Interviewer: The target is the ATP-dependent Clp protease proteolytic subunit from Actinomycetes: MSGKASLYSQALHKLMSDMLEDRTIVISGELDRSVSTVVVSQLLLLNATDPHAAIRLYIDSAAGSLPSGFAICDTIDWITPEVSTWAIGAVGSVATLVLCSGAAGKRYALPGTDIVLRHPARDEGAEPITPPAATYHRWIGEMTHLLAERTGKHPNTISSDLRSRHHLAPTDSVAYGLVDHVATRGKFAPQGN

The starting minibinder is: MSEEKKEKLLRAFFRIIEAFREMKKKNGSVPEIYLEAVEFLIEAAFSDDPEARRRLLEQIKRV

Here is the predicted structure of the unmutated complex.
Amino acid sequence: MSGKASLYSQALHKLMSDMLEDRTIVISGELDRSVSTVVVSQLLLLNATDPHAAIRLYIDSAAGSLPSGFAICDTIDWITPEVSTWAIGAVGSVATLVLCSGAAGKRYALPGTDIVLRHPARDEGAEPITPPAATYHRWIGEMTHLLAERTGKHPNTISSDLRSRHHLAPTDSVAYGLVDHVATRGKFAPQGN
Amino acid sequence: MSEEKKEKLLRAFFRIIEAFREMKKKNGSVPEIYLEAVEFLIEAAFSDDPEARRRLLEQIKRV
């Protein structure tokens, strides 16, 4: 029978080819394990093909699981290229952690972005198994710690804002330390980025 | 996929495998999601070359 690439595999093949040319990764929708596996794979491949060229990571995600977010953040920290992060559309839950994990000075929010600090629900993005309560609370603590570290806010402030579902307009997200710049209208990436 | 692009991808995969071997030596293991991610990449990149795919997957399993 024909050696076959599934339609899914053919779509991924084209996406990978486009990504290699542009060094641009897009997160869209809920951050679950399948999405994080793809994003991690893209980061690893771009690092291996050119460890000195920057990567752009666009984030339009308002929900996800803590392990999926941690895997992406850990990979950003481990690889050599700088990763710029770009909030678009809606960014919330664990995706705010990914957003602030971009290279210092290279974390952006587009002007119309809706950014919400909140805890992921315990079963959010979890497949196929919801984590035990003790594990989930440990992960919430780690998310709080990392957000505090990357924003410069006290962990108590982070905890309070996550519990209250704190909304940030793009300019507020700069003042908060979540991003470094509000991107100007009409620019996709600054020269030298 | 062109032969030039396949060659570029092969070199990238060897670099990833080497990085994983270093990580295993330094840390004792490679995170499971990294192994899953590279298997996913191999399946996508060499969907039209089952022999190359099988050989690369064997390299990852030895990590």
């Amino acid at each position: 029978m024909s050696g076959k690439a599934s339609l899914y595999s053919q779509a991924l093949h084209k996406l990978m080819s486009d990504m290699l040319e542009d060094r641009t990764i897009v997160i869209s929708g809920e951050l679950d394990r399948s999405v994080s596996t793809v994003v991690v794979s893209q980061l690893l491949l771009l690092n291996a093909t050119d460890p000195h060229a920057a990567i752009r990571l666009y984030i339009d995600s308002a929900a996800g699981s803590l392990p999926s977010g941690f895997a992406i953040c850990d990979t950003i920290d481990w690889i050599t290229p700088e990763v710029s992060t770009w909030a678009i559309g809606a960014v919330g839950s664990v995706a705010t952690l990914v957003l602030c994990s971009g290279a210092a000075g290279k974390r952006y929010a587009l002007p119309g972005t809706d950014i919400v600090l909140r805890h992921p629900a315990r079963d959010e993005g979890a497949e196929p198994i919801t984590p035990p309560a003790a594990t989930y609370h440990r992960w919430i603590g780690e998310m709080t710690h990392l957000l505090a570290e990357r924003t410069g806010k006290h962990p108590n402030t982070i905890s309070s804002d996550l519990r209250s579902r704190h909304h940030l307009a793009p300019t507020d997200s700069v003042a908060y330390g979540l991003v470094d710049h509000v991107a100007t209208r009409g620019k996709f990436a600054p020269q030298g980025n | 996929m062109s032969e030039e692009k396949k060659e570029k991808l092969l070199r990238a995969f060897f670099r990833i495998i080497e990085a994983f071997r270093e990580m295993k030596k330094k840390n004792g293991s490679v995170p499971e999601i990294y192994l899953e991610a590279v298997e996913f990449l191999i399946e996508a990149a060499f969907s039209d070359d089952p022999e190359a795919r099988r050989r690369l997957l064997e390299q990852i399993k030895r990590v």

Designer: All structures and binding outcomes here are computed predictions, not measurements.

Interviewer: The first candidate makes the binder substitutions R15K, E36K and L41V. R15 hydrogen-bonds to target A48's backbone, E36 forms a salt bridge with target R33, and L41 touches target M16, S41 and L45. What happens?

Designer: It underperforms in silico, with no reliable placement. Lysine may repel target R33, and valine may leave a gap, but their effects aren't separable.

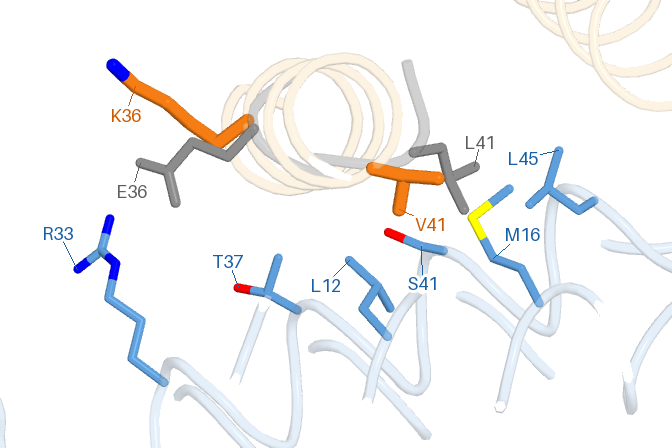
Binder L41V and E36K (old side chains gray, new orange) appear with target L12, M16, R33, T37, S41 and L45 (blue). In every panel, a dashed line is a polar contact in that particular model; the description keeps to bonds found in a majority of the models.

Interviewer: What about R15I alone, at that contact with target A48?

Designer: A predicted loss, and the pose is uncertain. Isoleucine's side chain cannot donate a hydrogen bond, which may explain it.

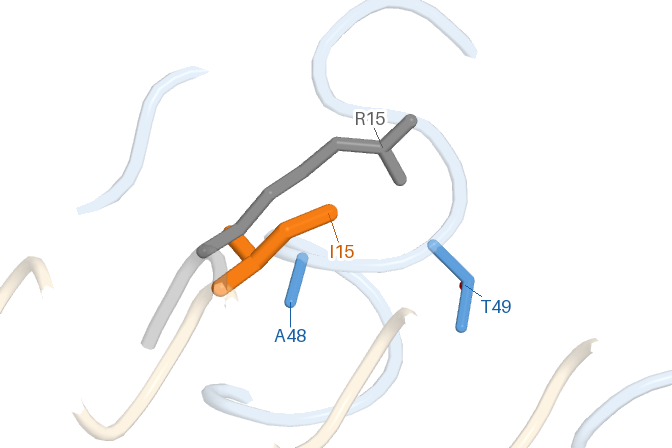
Binder R15I is shown with target A48 and T49.

Interviewer: And R15E, E36D and A44I? Besides those same polar contacts, this involves A44, which touches target L12 and makes a backbone hydrogen bond to target H13.

Designer: It is predicted to bind more weakly. No trustworthy pose emerges, but glutamate cannot replace arginine as a donor, and aspartate may fall short of target R33.

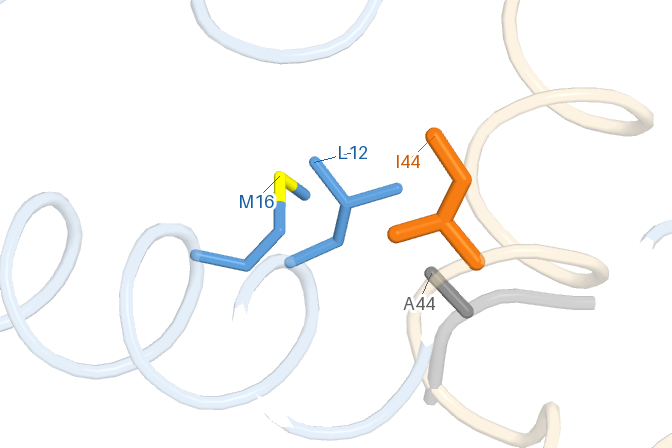
Binder A44I appears beside target L12 and M16.

Interviewer: Next come L9I, I16E and Y34G. L9 meets target L20 and L45, and I16 meets target A48. Y34 lies against target V40, L44, T75 and W78, hydrogen-bonding to that threonine.

Designer: A large predicted loss, without a clear binding mode. Removing the ring and putting charge at a nonpolar contact are both plausible causes.

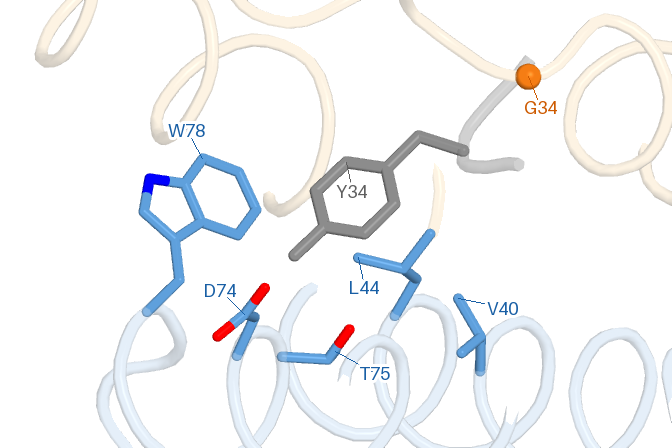
Binder Y34G is overlaid on the earlier pose with target V40, L44, T75 and W78.

Interviewer: Suppose L9I comes with Y34W and F40L, where F40 touches target L12 and V38?

Designer: Predicted binding is about unchanged, so the start remains the working design. I9 touches target L20, and L40 meets target Y8 and L12. W34 keeps tyrosine's contacts and hydrogen bond, suggesting another aromatic donor fits.

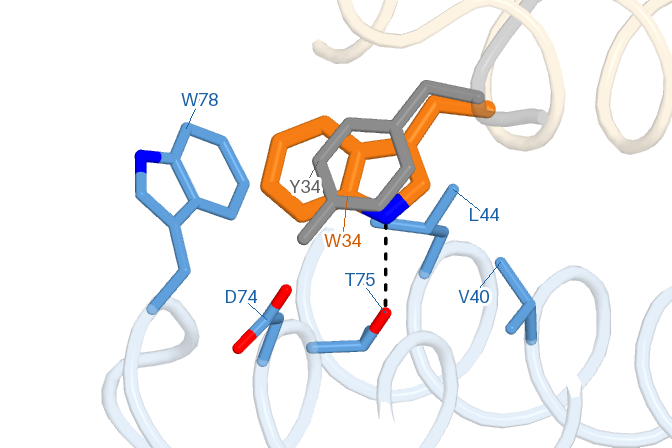
Binder Y34W is drawn with target V40, L44, T75 and W78.

Interviewer: How about L9I with R15K and E32D? E32 has no consistent target contact.

Designer: That far outperforms the start in silico and becomes the working design. I9 touches target L20, K15 retains the hydrogen bond to target A48, and D32 grazes target R33. Binder F20 also gains contact with target W78. These modest changes don't explain so large a gain.

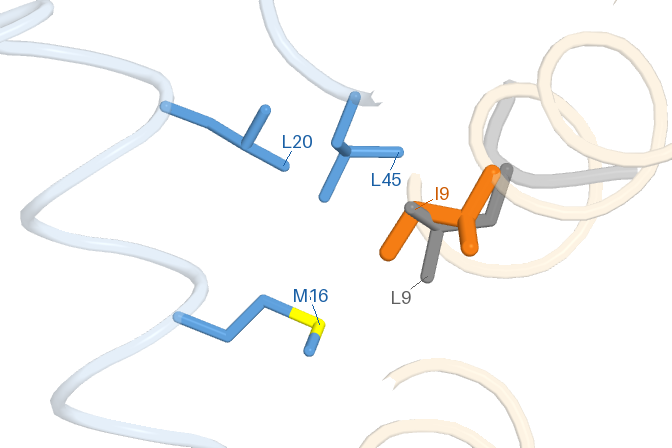
Binder L9I appears with target M16, L20 and L45.

Interviewer: What of M1S, L41T and A45H? M1 touches target H13, and L41 target S41 and L45. A45 meets target M16 and makes a backbone hydrogen bond to target H13.

Designer: They are predicted to destabilize the complex greatly, leaving its geometry uncertain. Threonine may sacrifice hydrophobic packing, while histidine may crowd a tight spot.

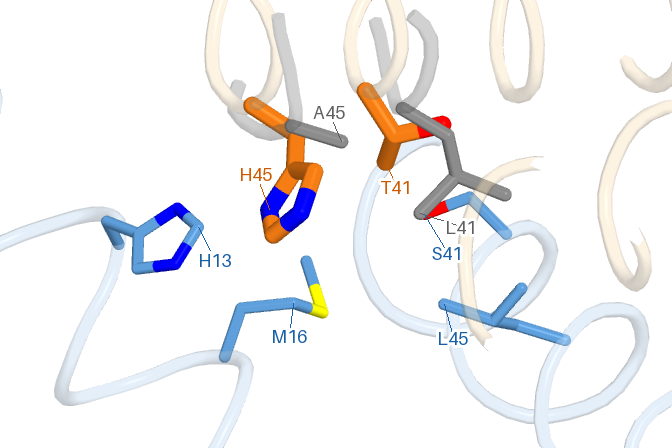
Binder L41T and A45H are shown with target H13, M16, S41 and L45.

Interviewer: And M23Y, I42A and A44I? M23 rests on target W78, I42 has no regular partner, and A44 skims target L12, H13 and M16.

Designer: A predicted gain, so all three carry forward. Y23 contacts target W78, while I44 fits against target L12 and M16, with a backbone hydrogen bond to target H13. A42 stays off the interface. Fuller packing may help, and the earlier loss involving A44I may reflect its companions.

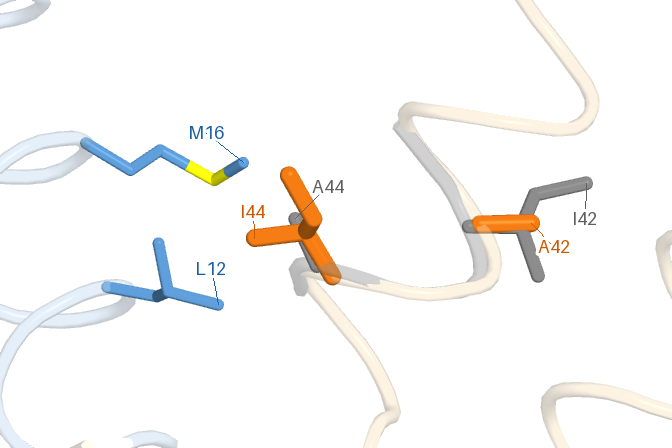
Binder A44I and I42A appear with target L12 and M16.

Interviewer: What does F40L do alone? F40 now touches target V38.

Designer: It is roughly neutral in silico and isn't kept. Leucine holds the same contact, so the ring seems dispensable.

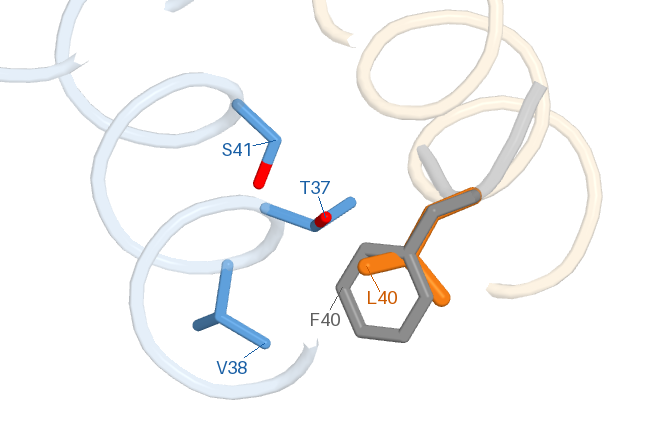
Binder F40L is drawn with target T37, V38 and S41.

Interviewer: Then F13A, F20L and A45G? F13 has no lasting target contact, F20 touches target L44 and W78, and A45 meets target M16.

Designer: This candidate is predicted to bind more tightly and becomes the working design. L20 keeps target W78, G45 brushes target H13 and M16, and binder D48 picks up target H13. The contacts don't clearly show why smaller side chains help.

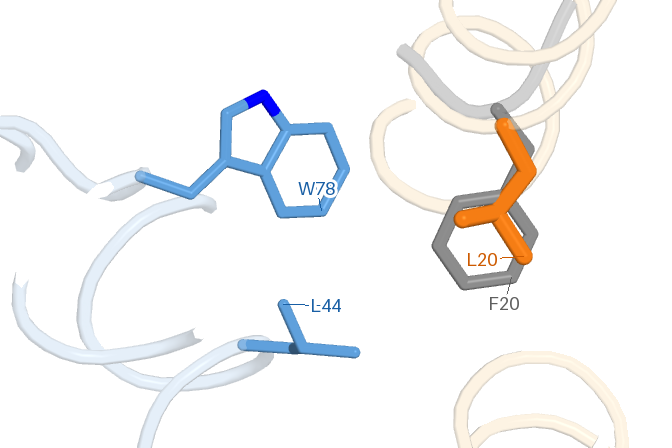
Binder F20L appears beside target L44 and W78.

Interviewer: In a binder loop, S47 hydrogen-bonds to target S9. How does S47D fare?

Designer: It is predicted to stabilize the complex, and is kept. D47 hydrogen-bonds to both target S9 and H13, although binder D48 loses its contact with that histidine. The carboxylate probably suits this polar patch by accepting bonds from both partners.

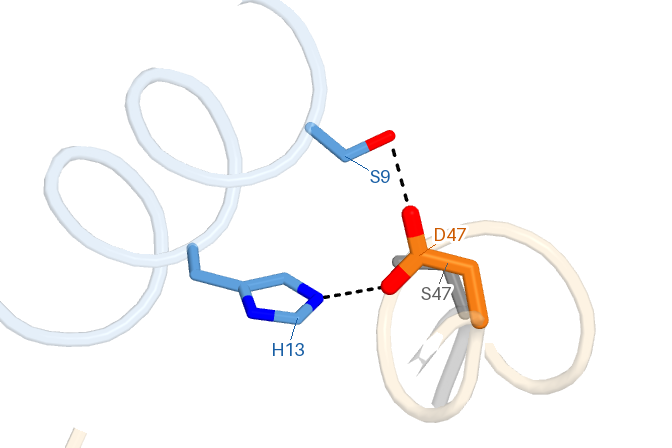
Binder S47D is shown with target S9 and H13.

Interviewer: What about Y34E? The tyrosine currently covers target V40, T75 and W78, keeping its hydrogen bond.

Designer: It underperforms heavily in silico, with no dependable pose. Glutamate probably cannot replace the ring's broad packing, and burying its charge would be costly.

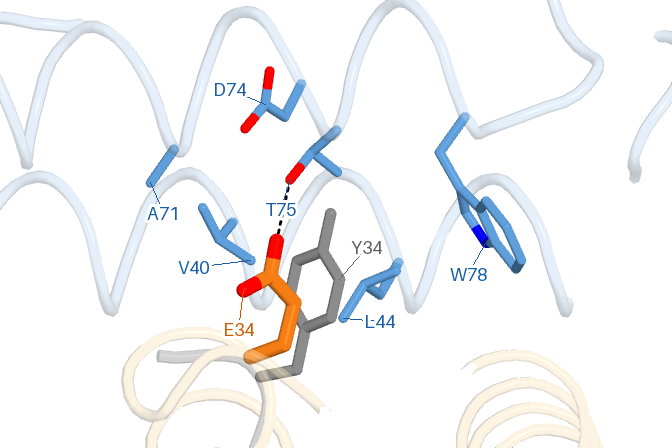
Binder Y34E appears with target V40, D74, T75 and W78.

Interviewer: Consider A12I, I16Y and G45T. A12 touches target A48, I16 touches target L44 and A48, and G45 lightly meets target H13 and M16.

Designer: The predicted loss is large, and the placement unresolved. Every substitution adds bulk, so crowding is a reasonable guess.

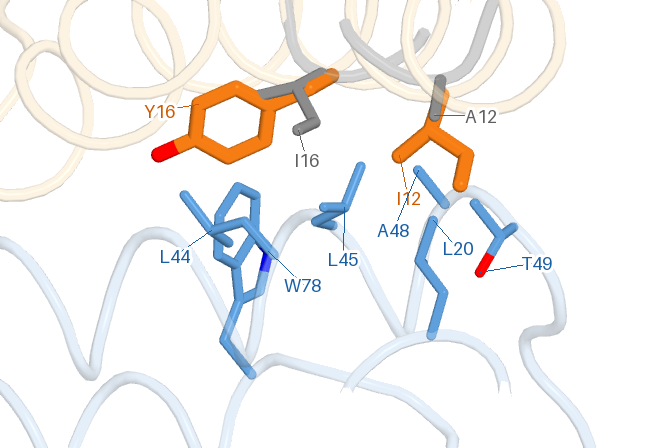
Binder I16Y and A12I are overlaid on the earlier pose with target L44, L45, A48 and W78.

Interviewer: And A12K, L20P and L41F? A12 contacts target A48, L20 target W78, and L41 target S41 and L45.

Designer: This candidate is predicted to bind far more weakly, without a convincing pose. Proline may disrupt the first helix, and the larger lysine and phenylalanine may not fit.

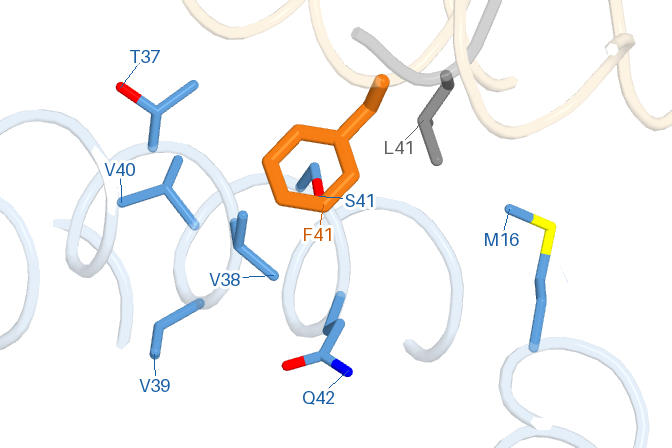
Binder L41F is overlaid on the earlier pose with target M16, V38, S41 and Q42.

Interviewer: How do K5I, Y34K and A37I fare? K5 hydrogen-bonds to target S17 and forms a salt bridge with target E21. Y34 holds its usual patch, and A37 sits against target V40 and S41.

Designer: Together they bring a large predicted loss. The pose is unreliable, but lost polar bonds, a missing ring and crowding could each contribute.

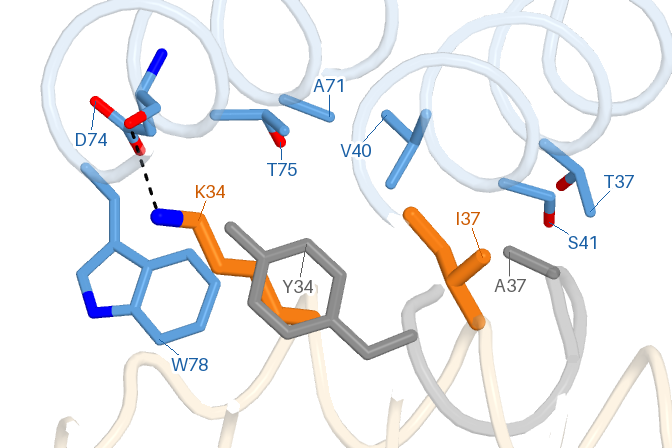
Binder Y34K and A37I appear with target V40, S41, T75 and W78.

Interviewer: Which design comes out best overall?

Designer: The one carrying L9I, F13A, R15K, F20L, M23Y, E32D, I42A, A44I, A45G and S47D. It far outperforms the start in silico, with a confidently predicted interface: MSEEKKEKILRAAFKIIEALREYKKKNGSVPDIYLEAVEFLAEIGFDDDPEARRRLLEQIKRV

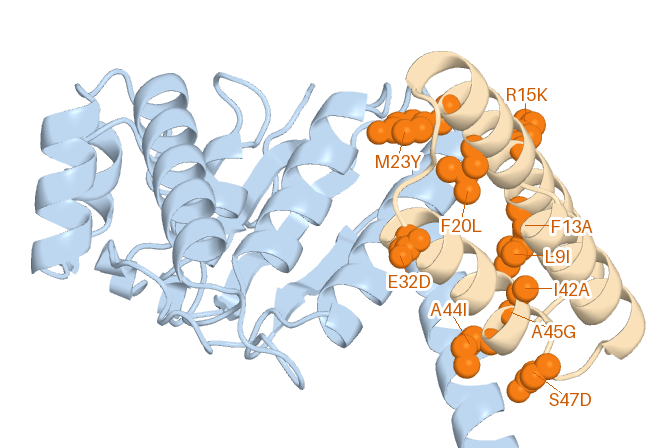
The final complex shows the target in pale blue and the binder in pale orange, with substituted side chains as orange spheres.

Interviewer: What does this target want from a binder?

Designer: The predictions favor hydrophobic packing with polar edges. Binder position 34 suits an aromatic hydrogen-bond donor against target V40, T75 and W78, with binder A19, L20 and Y23 also meeting that tryptophan. Binder I9, I16, L41, I44 and either phenylalanine or leucine at 40 extend the nonpolar face. Around it, binder K5 pairs with target E21, E36 with target R33, and D47 with target S9 and H13, while position 15 suits lysine or arginine.

They disfavor charge at binder position 34 and isoleucine at 15. More tentatively, since these came in combinations, they argue against added bulk at 12, 16, 37 and 45, replacing binder L41, and proline within a helix.